The target was heme oxygenase from Marivivens niveibacter.

Target sequence: MFDPFLNDPDSNLGWYLAAQRAGLSALFRDQKPEQALCAELVPDLIDRLDHDLQQMGRRSYAVVTPGPIDPVACDYLVLGSRLGTEVIRRKLFASAERKTVPSYFQTVSDTNLWREHCAILDQIDPTTARARTIIKDVRRGFRIFETAAQSQQD

Starting minibinder sequence: DRDRDRDRDRDRDEFEILEALNQLDDLRGQVNFVMAKAAGKPPSPRLARLLIQLLKAMMRANSLEDGDDVDELKEAIEAAQDVIDKVEKEAQ

Modelled complex:
């Protein structure tokens, strides 16, 4: 869904960042923050995105939320997105001057969060309604980011 | 020439890490596509187990993104690919 940015970063960086901000905001809008591992990470990412967008003179538009998303599914989506963020950082910004790298790409990985997430996943019984909810909500979270990507196009 | 070989090996390793991370992200998209096709149906217990295993495999690969061992990262990606293949068969 973000191939246009990967193929032409200079033209699509603002769109990419606006979509990330809208998606993260919608994903956590109806959450009780203390129930997710990423409860502190997401506000930090949004602050960084807001700073980057302000420097670019670009707005991010809110998207309609589908309702509550299971905290484990939210954590999966946020932590998984850090893989894509690290790929982008290595490809586009590895040798860039630090001040020219968008703040969103400068976050340090917290290996404890992924370890804790794996431990939580190990405890989930796949035959339960909770496991089915988590899987459904990972899909719903991908839909939130697809909607965000479509809605931020100029 | 030794410096040239080291530079080439370093560049190749970085390219291989980037390709592996792109592949893992691509596999995540394939799972999402399968789940979207099955919209309106809860996953079977076997499919649910496989999807939880996939989430875990993708998180394990994240811990290897720093490139400490390219072979270990590639092994984690292969493990995720095996789970994807089982998910696709189960979802048919």
């Amino acid at each position: 869904m973000f191939d246009p940015f990967l193929n032409d970063p200079d033209s699509n960086l603002g769109w990419y960042l606006a979509a990330q901000r809208a998606g993260l905001s919608a994903l956590f809008r109806d959450q009780k923050p203390e129930q997710a591992l990423c409860a502190e990470l997401v506000p930090d990412l949004i602050d960084r995105l807001d700073h980057d967008l302000q420097q670019m003179g670009r707005r991010s538009y809110a998207v309609v939320t589908p309702g509550p998303i299971d905290p484990v599914a939210c954590d999966y989506l946020v932590l998984g997105s850090r893989l894509g963020t690290e790929v982008i950082r290595r490809k586009l910004f590895a040798s860039a001057e630090r001040k020219t790298v968008p703040s969103y790409f400068q976050t340090v990985s917290d290996t404890n969060l992924w370890r804790e997430h794996c431990a939580i996943l190990d405890q989930i019984d796949p035959t339960t309604a909770r496991a089915r909810t988590i899987i459904k909500d990972v899909r719903r979270g991908f839909r939130i980011f697809e909607t965000a990507a479509q809605s931020q196009q100029d | 020439d030794r410096d040239r070989d080291r530079d080439r090996d370093r560049d190749r390793d970085e390219f291989e890490i980037l390709e592996a991370l792109n592949q893992l992200d691509d596999l995540r998209g394939q799972v999402n596509f399968v789940m979207a096709k099955a919209a309106g149906k809860p996953p079977s217990p076997r499919l649910a187990r496989l999807l939880i295993q996939l989430l875990k495999a993708m998180m394990r690969a994240n811990s290897l993104e720093d490139g400490d061992d390219v072979d270990e990262l590639k092994e984690a990606i292969e493990a995720a690919q095996d789970v994807i293949d089982k998910v696709e068969k189960e979802a048919q």

All structures and binding effects here are model predictions, and experiments might show something different.

The first variant combined L24I, N32T, A39S and R60Y, and predicted binding was sharply reduced. In the starting template, binder Leu24 lay against target Leu83 and binder Asn32 against target Phe142, while Ala39 and Arg60 only grazed the target. The variant could not be placed reliably, so no single swap could be blamed.

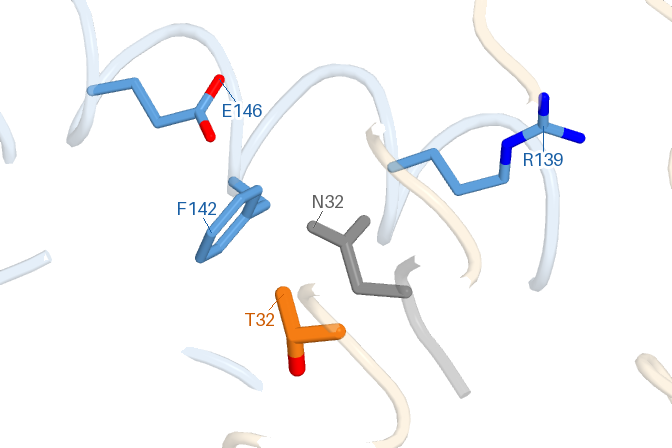
N32T beside target Arg139, Phe142 and Glu146, with the old side chain gray, the new one orange and target residues blue. Here and below, any dashes link polar atoms that lie close in one sampled model; a bond that most other predictions lack is treated as absent in the text.

M35D, P43Q, R60F and N62L together were computed to be highly unfavorable. No dependable binding mode emerged. Binder Met35, on the first helix, had rested on target Ile135 and Arg139, and a short, charged aspartate may have suited that largely nonpolar contact poorly, though it was not tested alone.

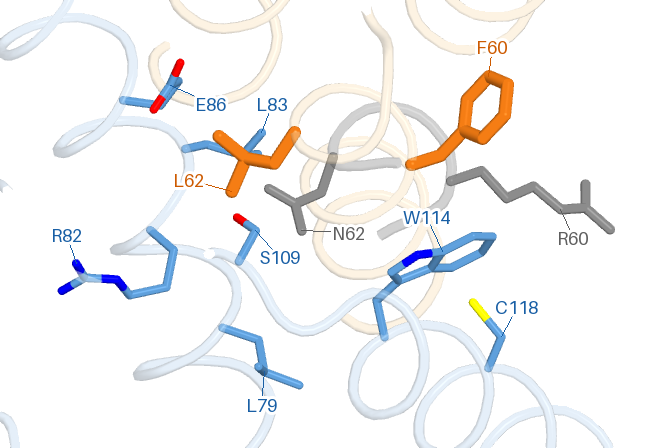
N62L and R60F, laid onto the earlier design's pose, with target Leu83, Trp114 and Cys118.

A variant carrying L21V, A48M, N62D and D85E was a much poorer predicted binder. Its position on the target was uncertain. Of the original residues, only binder Asn62 had made a substantial contact, with target Leu83. Aspartate there could have brought unwelcome charge near target Glu86, but the other swaps clouded that reading.

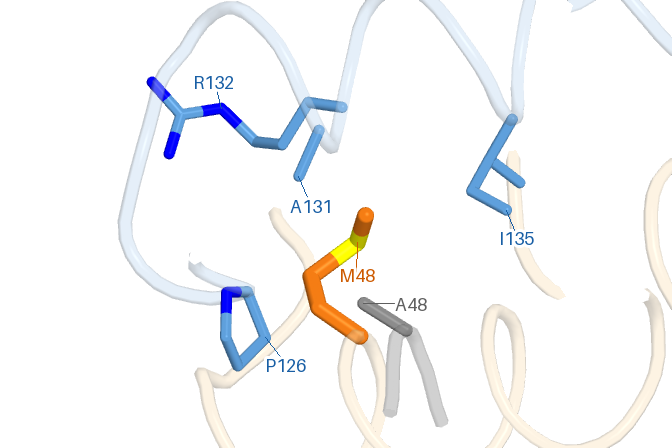
A48M with target Pro126, Ala131, Arg132 and Ile135.

N32M alone was predicted to be severely damaging. Binder Asn32 had sat against target Phe142, and with methionine the complex had no convincing arrangement. Although methionine often pairs well with aromatic rings, this site seemed to prefer the small polar amide.

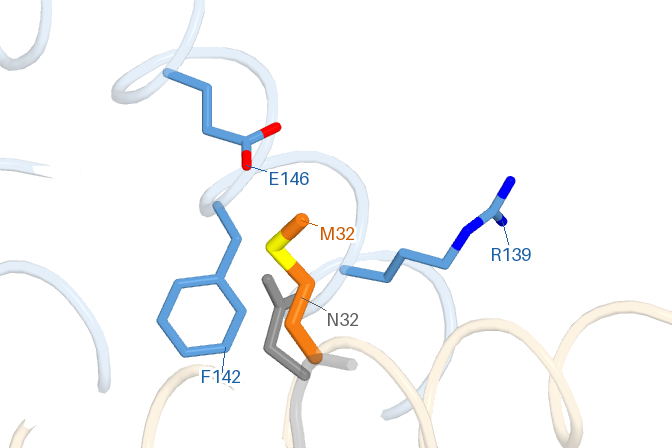
N32M with target Arg139, Phe142 and Glu146.

With S63F, the binder was predicted to bind more weakly. On the second helix, Ser63 had touched target Trp114, and phenylalanine reached Thr111 and Arg115 as well. However, binder Leu18 lost target Lys91 and binder Glu65 lost its packing against target Glu86, suggesting that the bulky ring shifted the binder.

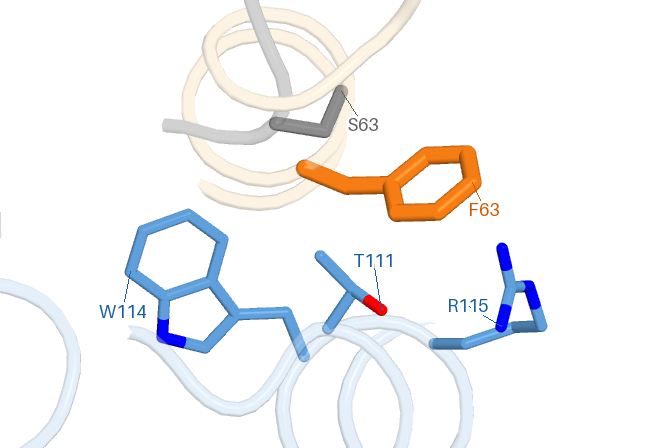
S63F with target Thr111, Trp114 and Arg115.

Pairing N22F with A48W greatly reduced predicted binding. Binder Asn22 had just brushed target Val87, and binder Ala48 had been at the edge of target Pro126 and Ile135. Either large ring might have crowded the interface, but no trustworthy complex was obtained to show it.

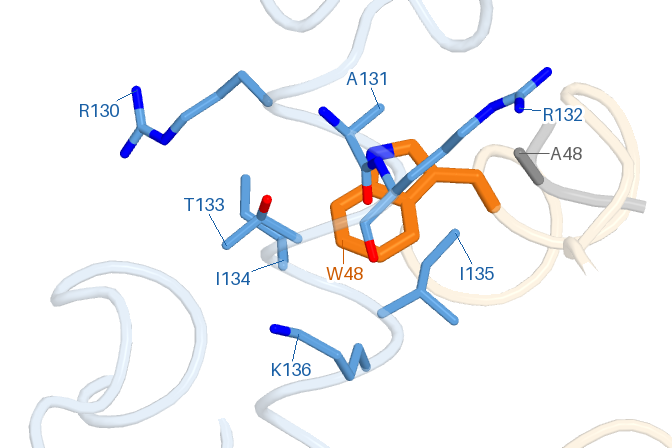
A48W, laid onto the earlier design's pose, with target Ala131, Arg132 and Ile135.

The single swap E65M was predicted to be strongly advantageous. Binder Glu65, at the end of the second helix, had hydrogen-bonded to target Ser109 but also sat close to the like charge of target Glu86. Methionine gave up that bond and settled against target Leu83, Glu86 and Trp114. Relief of charge repulsion was a likely cause, perhaps helped by nonpolar packing. This variant became the template.

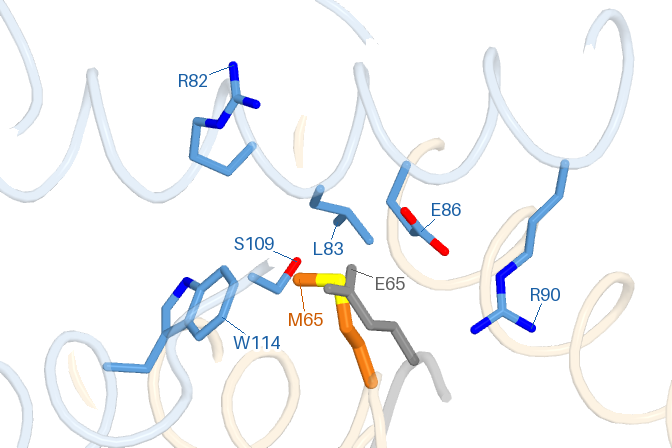
E65M with target Leu83, Glu86, Ser109 and Trp114.

The combination of R28L, V31Y, A48V and K56S was predicted to bind far more weakly. Binder Tyr31 gained contacts with target Tyr76 and Phe142, and binder Val48 with target Pro126 and Ala131. Against this, Leu28 lacked the arginine's hydrogen bond to the backbone of target Gly80, and Ser56 lacked the lysine's salt bridge to target Asp122. Binder Leu18 also left target Arg90 and Lys91. These losses apparently outweighed the gains.

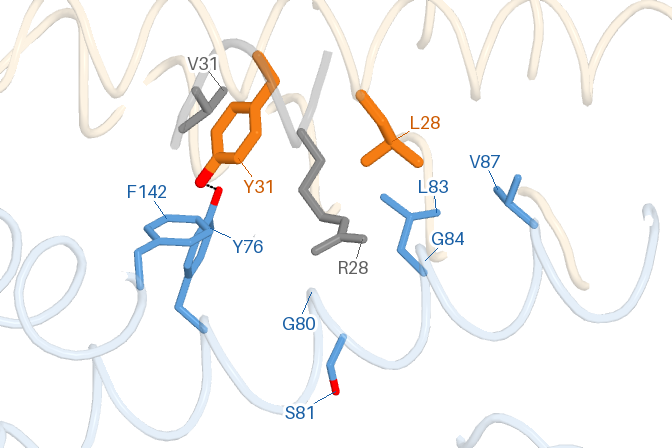
R28L and V31Y with target Tyr76, Gly80, Leu83 and Phe142.

Predicted binding was essentially unchanged by N22E, G40S, N62T and M65P, so the template was kept. Binder Glu22 turned a hydrogen bond with target Lys91 into a salt bridge, while binder Thr62 kept target Trp114 but lost Leu83. Neither Ser40 nor Pro65 made a steady contact. Gains and losses may have canceled, or removing the charge at position 65 may have mattered more than methionine's packing.

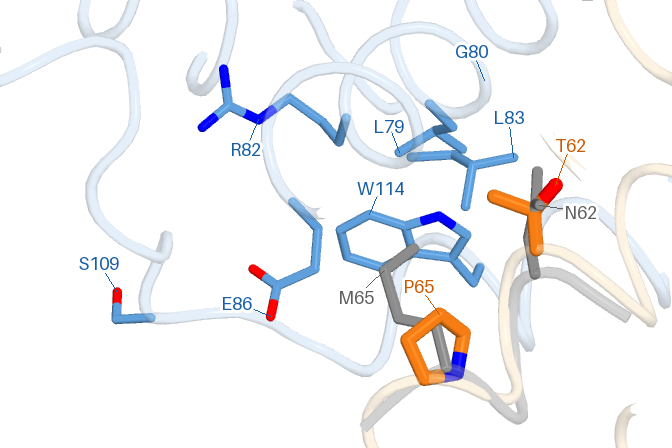
M65P and N62T with target Leu83, Glu86 and Trp114.

L24V with D66N was computed to be very unfavorable, and the variant found no reliable placement. Neutralizing binder Asp66, a loop residue near target Glu86, should have eased repulsion. Shortening binder Leu24 may have cost its contact with target Leu83, but the two effects could not be separated.

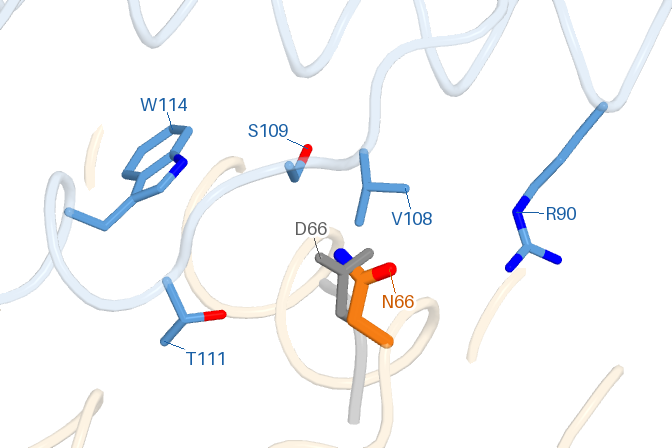
D66N with target Arg90, Ser109, Thr111 and Trp114.

N22E and M35F together improved predicted binding. Binder Glu22 again formed a salt bridge with target Lys91. Binder Phe35 kept the methionine's contacts with target Ile135 and Val138 and added Phe142, which binder Val31 now also touched. The aromatic ring plausibly filled this hydrophobic patch better, though neither swap was isolated. Both were carried into the template.

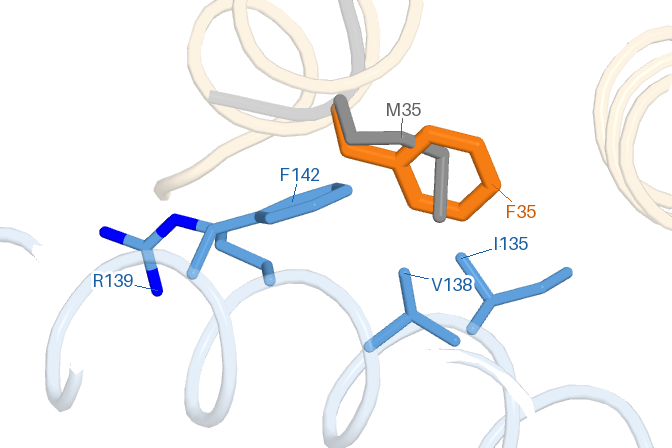
M35F with target Ile135, Val138, Arg139 and Phe142.

A38S and A48Q were predicted to be tolerated, with no clear gain, and were not adopted. Binder Ser38 only skimmed target Arg139. Binder Gln48 reached much farther than alanine, hydrogen-bonding to the backbone of target Pro126 and Thr128 and lying against Arg132 and Ile135. Binder Lys56 meanwhile lost its salt bridge with target Asp122, which may have offset the benefit.

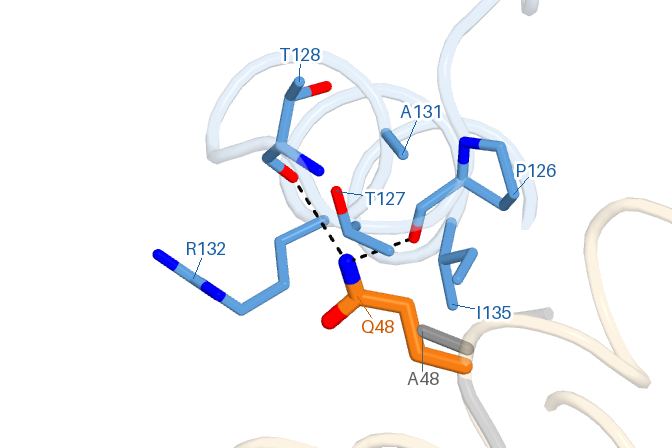
A48Q with target Pro126, Thr128, Arg132 and Ile135.

The variant with R28H, A48Q, K56R and D66H was a better predicted binder. Binder Gln48 bonded to the same target loop and now also to Arg132. Binder Arg56 kept the salt bridge with target Asp122 and added hydrogen bonds to the backbone of Leu121, Asp122 and Ile124, as its broad guanidinium group allows. Binder His66 removed a negative charge near target Glu86 and rested on Thr111 and Trp114.

On the first helix, His28 gave up the hydrogen bond to target Gly80 but reached Phe142, which binder Phe35 no longer touched, and binder Asn32 gained a hydrogen bond to target Glu146. The credit could not be divided, and all four swaps entered the template.

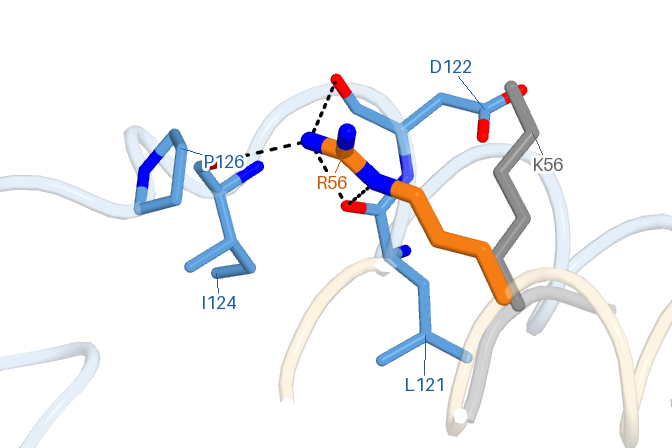
K56R with target Leu121, Asp122, Ile124 and Pro126.

Predicted binding was reduced by L21Y, A36G, Q48L and N62Y. Binder Tyr62 made broader contact, including target Tyr76 and Trp114, but binder Tyr21 traded target Leu83 for Glu86, and Gly36 lost the alanine's light touch on target Arg139. Binder Leu48 still lay against target Arg132 and Ile135 but could not make glutamine's hydrogen bonds, one plausible source of the decline.

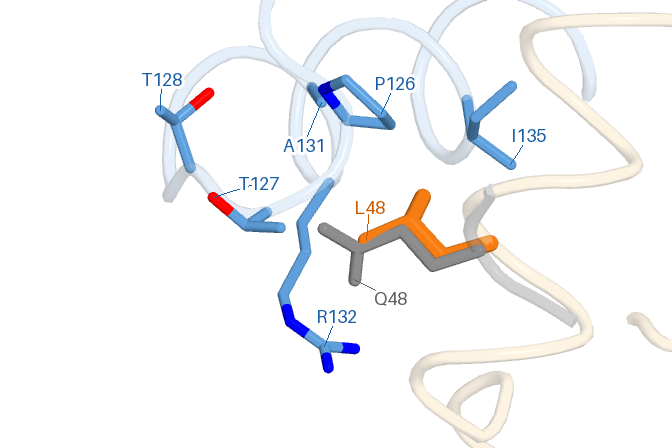
Q48L with target Pro126, Thr128, Arg132 and Ile135.

N62Q left predicted binding about the same. Binder Asn62 had been only loosely near target Leu79, Gly80, Leu83 and Trp114. Glutamine pressed against Leu83, while binder Phe35 lost target Arg139 and binder Met65 lost target Arg82. The template stayed as it was.

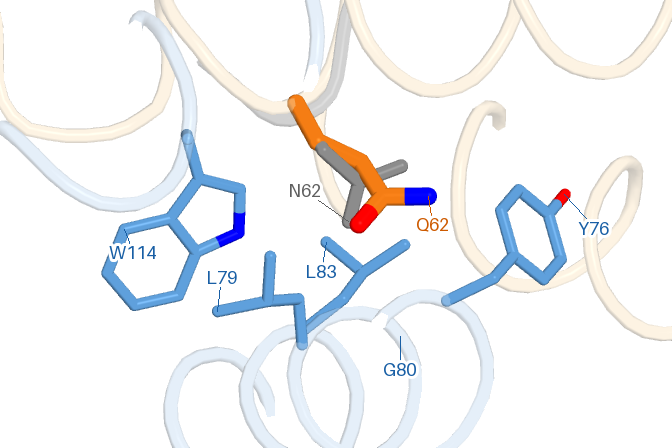
N62Q with target Leu79, Gly80, Leu83 and Trp114.

N62L was predicted to be tolerated, without displacing the template. Leucine also met target Leu83, and binder Met65 lost contact with target Glu86. Position 62 thus appeared to accept polar or nonpolar side chains of moderate size, suggesting that the earlier failure containing N62L owed more to its companion swaps.

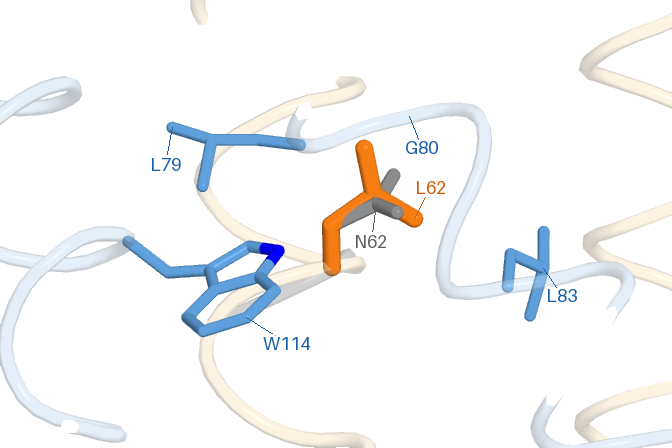
N62L with target Leu79, Gly80, Leu83 and Trp114.

Introducing R49W, I52A, M59Y and R60Y was predicted to be highly damaging. Binder Trp49 and Tyr60 reached nothing new, and binder Ala52 lost the isoleucine's contacts with target Ala131 and Ile135. Binder Tyr59 hydrogen-bonded to the backbone of target Val72 and Tyr76 but lost Leu79 and Cys118, while binder Leu55 slipped off target Leu121. The second helix's hydrophobic face probably fitted less well.

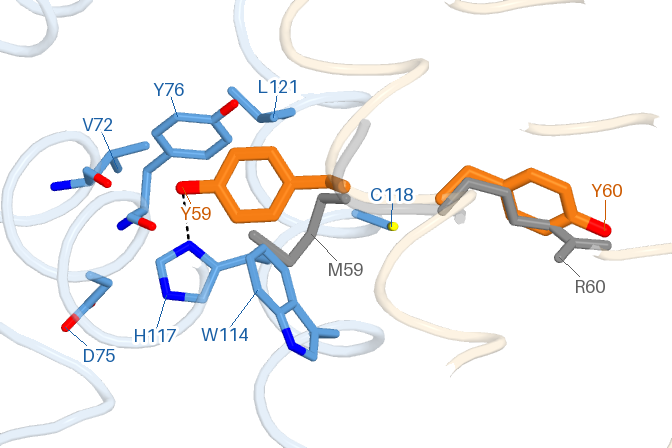
M59Y and R60Y with target Val72, Tyr76, Trp114, Cys118 and Leu121.

The variant with Q48L and L51I was predicted to bind more weakly. Binder Ile51 touched target Ile135 as leucine had, but binder Leu48 lost all of glutamine's hydrogen bonds and retained only target Arg132. Nearby, binder Ile52 lost target Ala131 and binder Leu55 lost target Val138. Both variants containing Q48L had fared worse, consistent with a role for the amide, although neither isolated it.

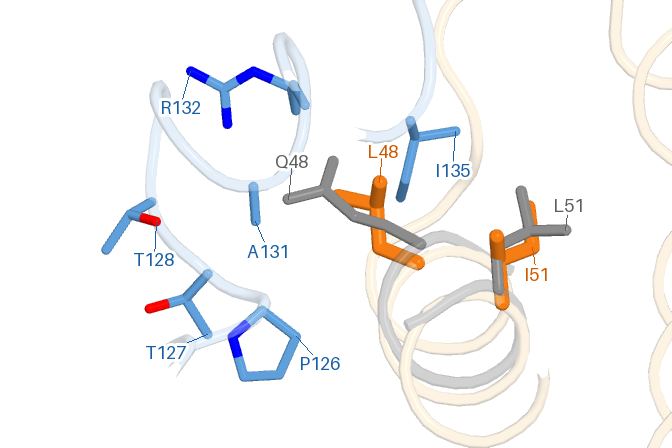
Q48L and L51I with target Pro126, Thr128, Arg132 and Ile135.

The best design overall carried N22E, R28H, M35F, A48Q, K56R, E65M and D66H. It had a confidently modelled interface and was a far better predicted binder than the start.

Final sequence: DRDRDRDRDRDRDEFEILEALEQLDDLHGQVNFVFAKAAGKPPSPRLQRLLIQLLRAMMRANSLMHGDDVDELKEAIEAAQDVIDKVEKEAQ

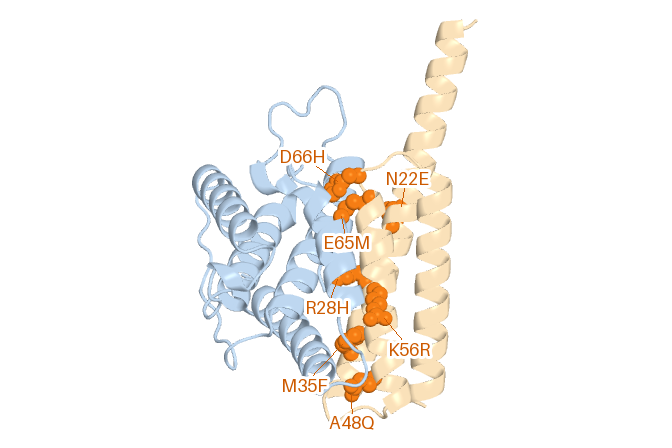
The whole final complex, with the target pale blue, the binder pale orange and side chains that differ from the start as orange spheres.

The predictions favored a hydrophobic face spread over two binder helices. On the first, Leu21 and Leu24 covered target Leu83, His28 and Val31 met target Phe142, and the large nonpolar Phe35 lay on target Ile135 and Val138. On the second, Leu51, Ile52, Leu55, Met58 and Met59 spanned the surface around target Tyr76, Trp114, Leu121 and Ile135. The clearest single lesson was to keep negative charge at binder position 65 away from target Glu86. Methionine served well there, with histidine beside it at 66.

Around this core, the favored designs had matched polar partners, though these swaps were only tested in combinations: binder Glu22 for target Lys91, binder Arg56 for target Asp122 and the adjoining backbone, and binder Gln48 for the target's Pro126 to Thr128 loop. Binder position 32 was best left as asparagine and 63 as a small serine, while 62 accepted glutamine or leucine. The predictions argued against methionine at 32 and a bulky ring at 63 and, less directly, against altering Leu24, shrinking Ile52 or removing the hydrogen-bonding groups at 48 and 56.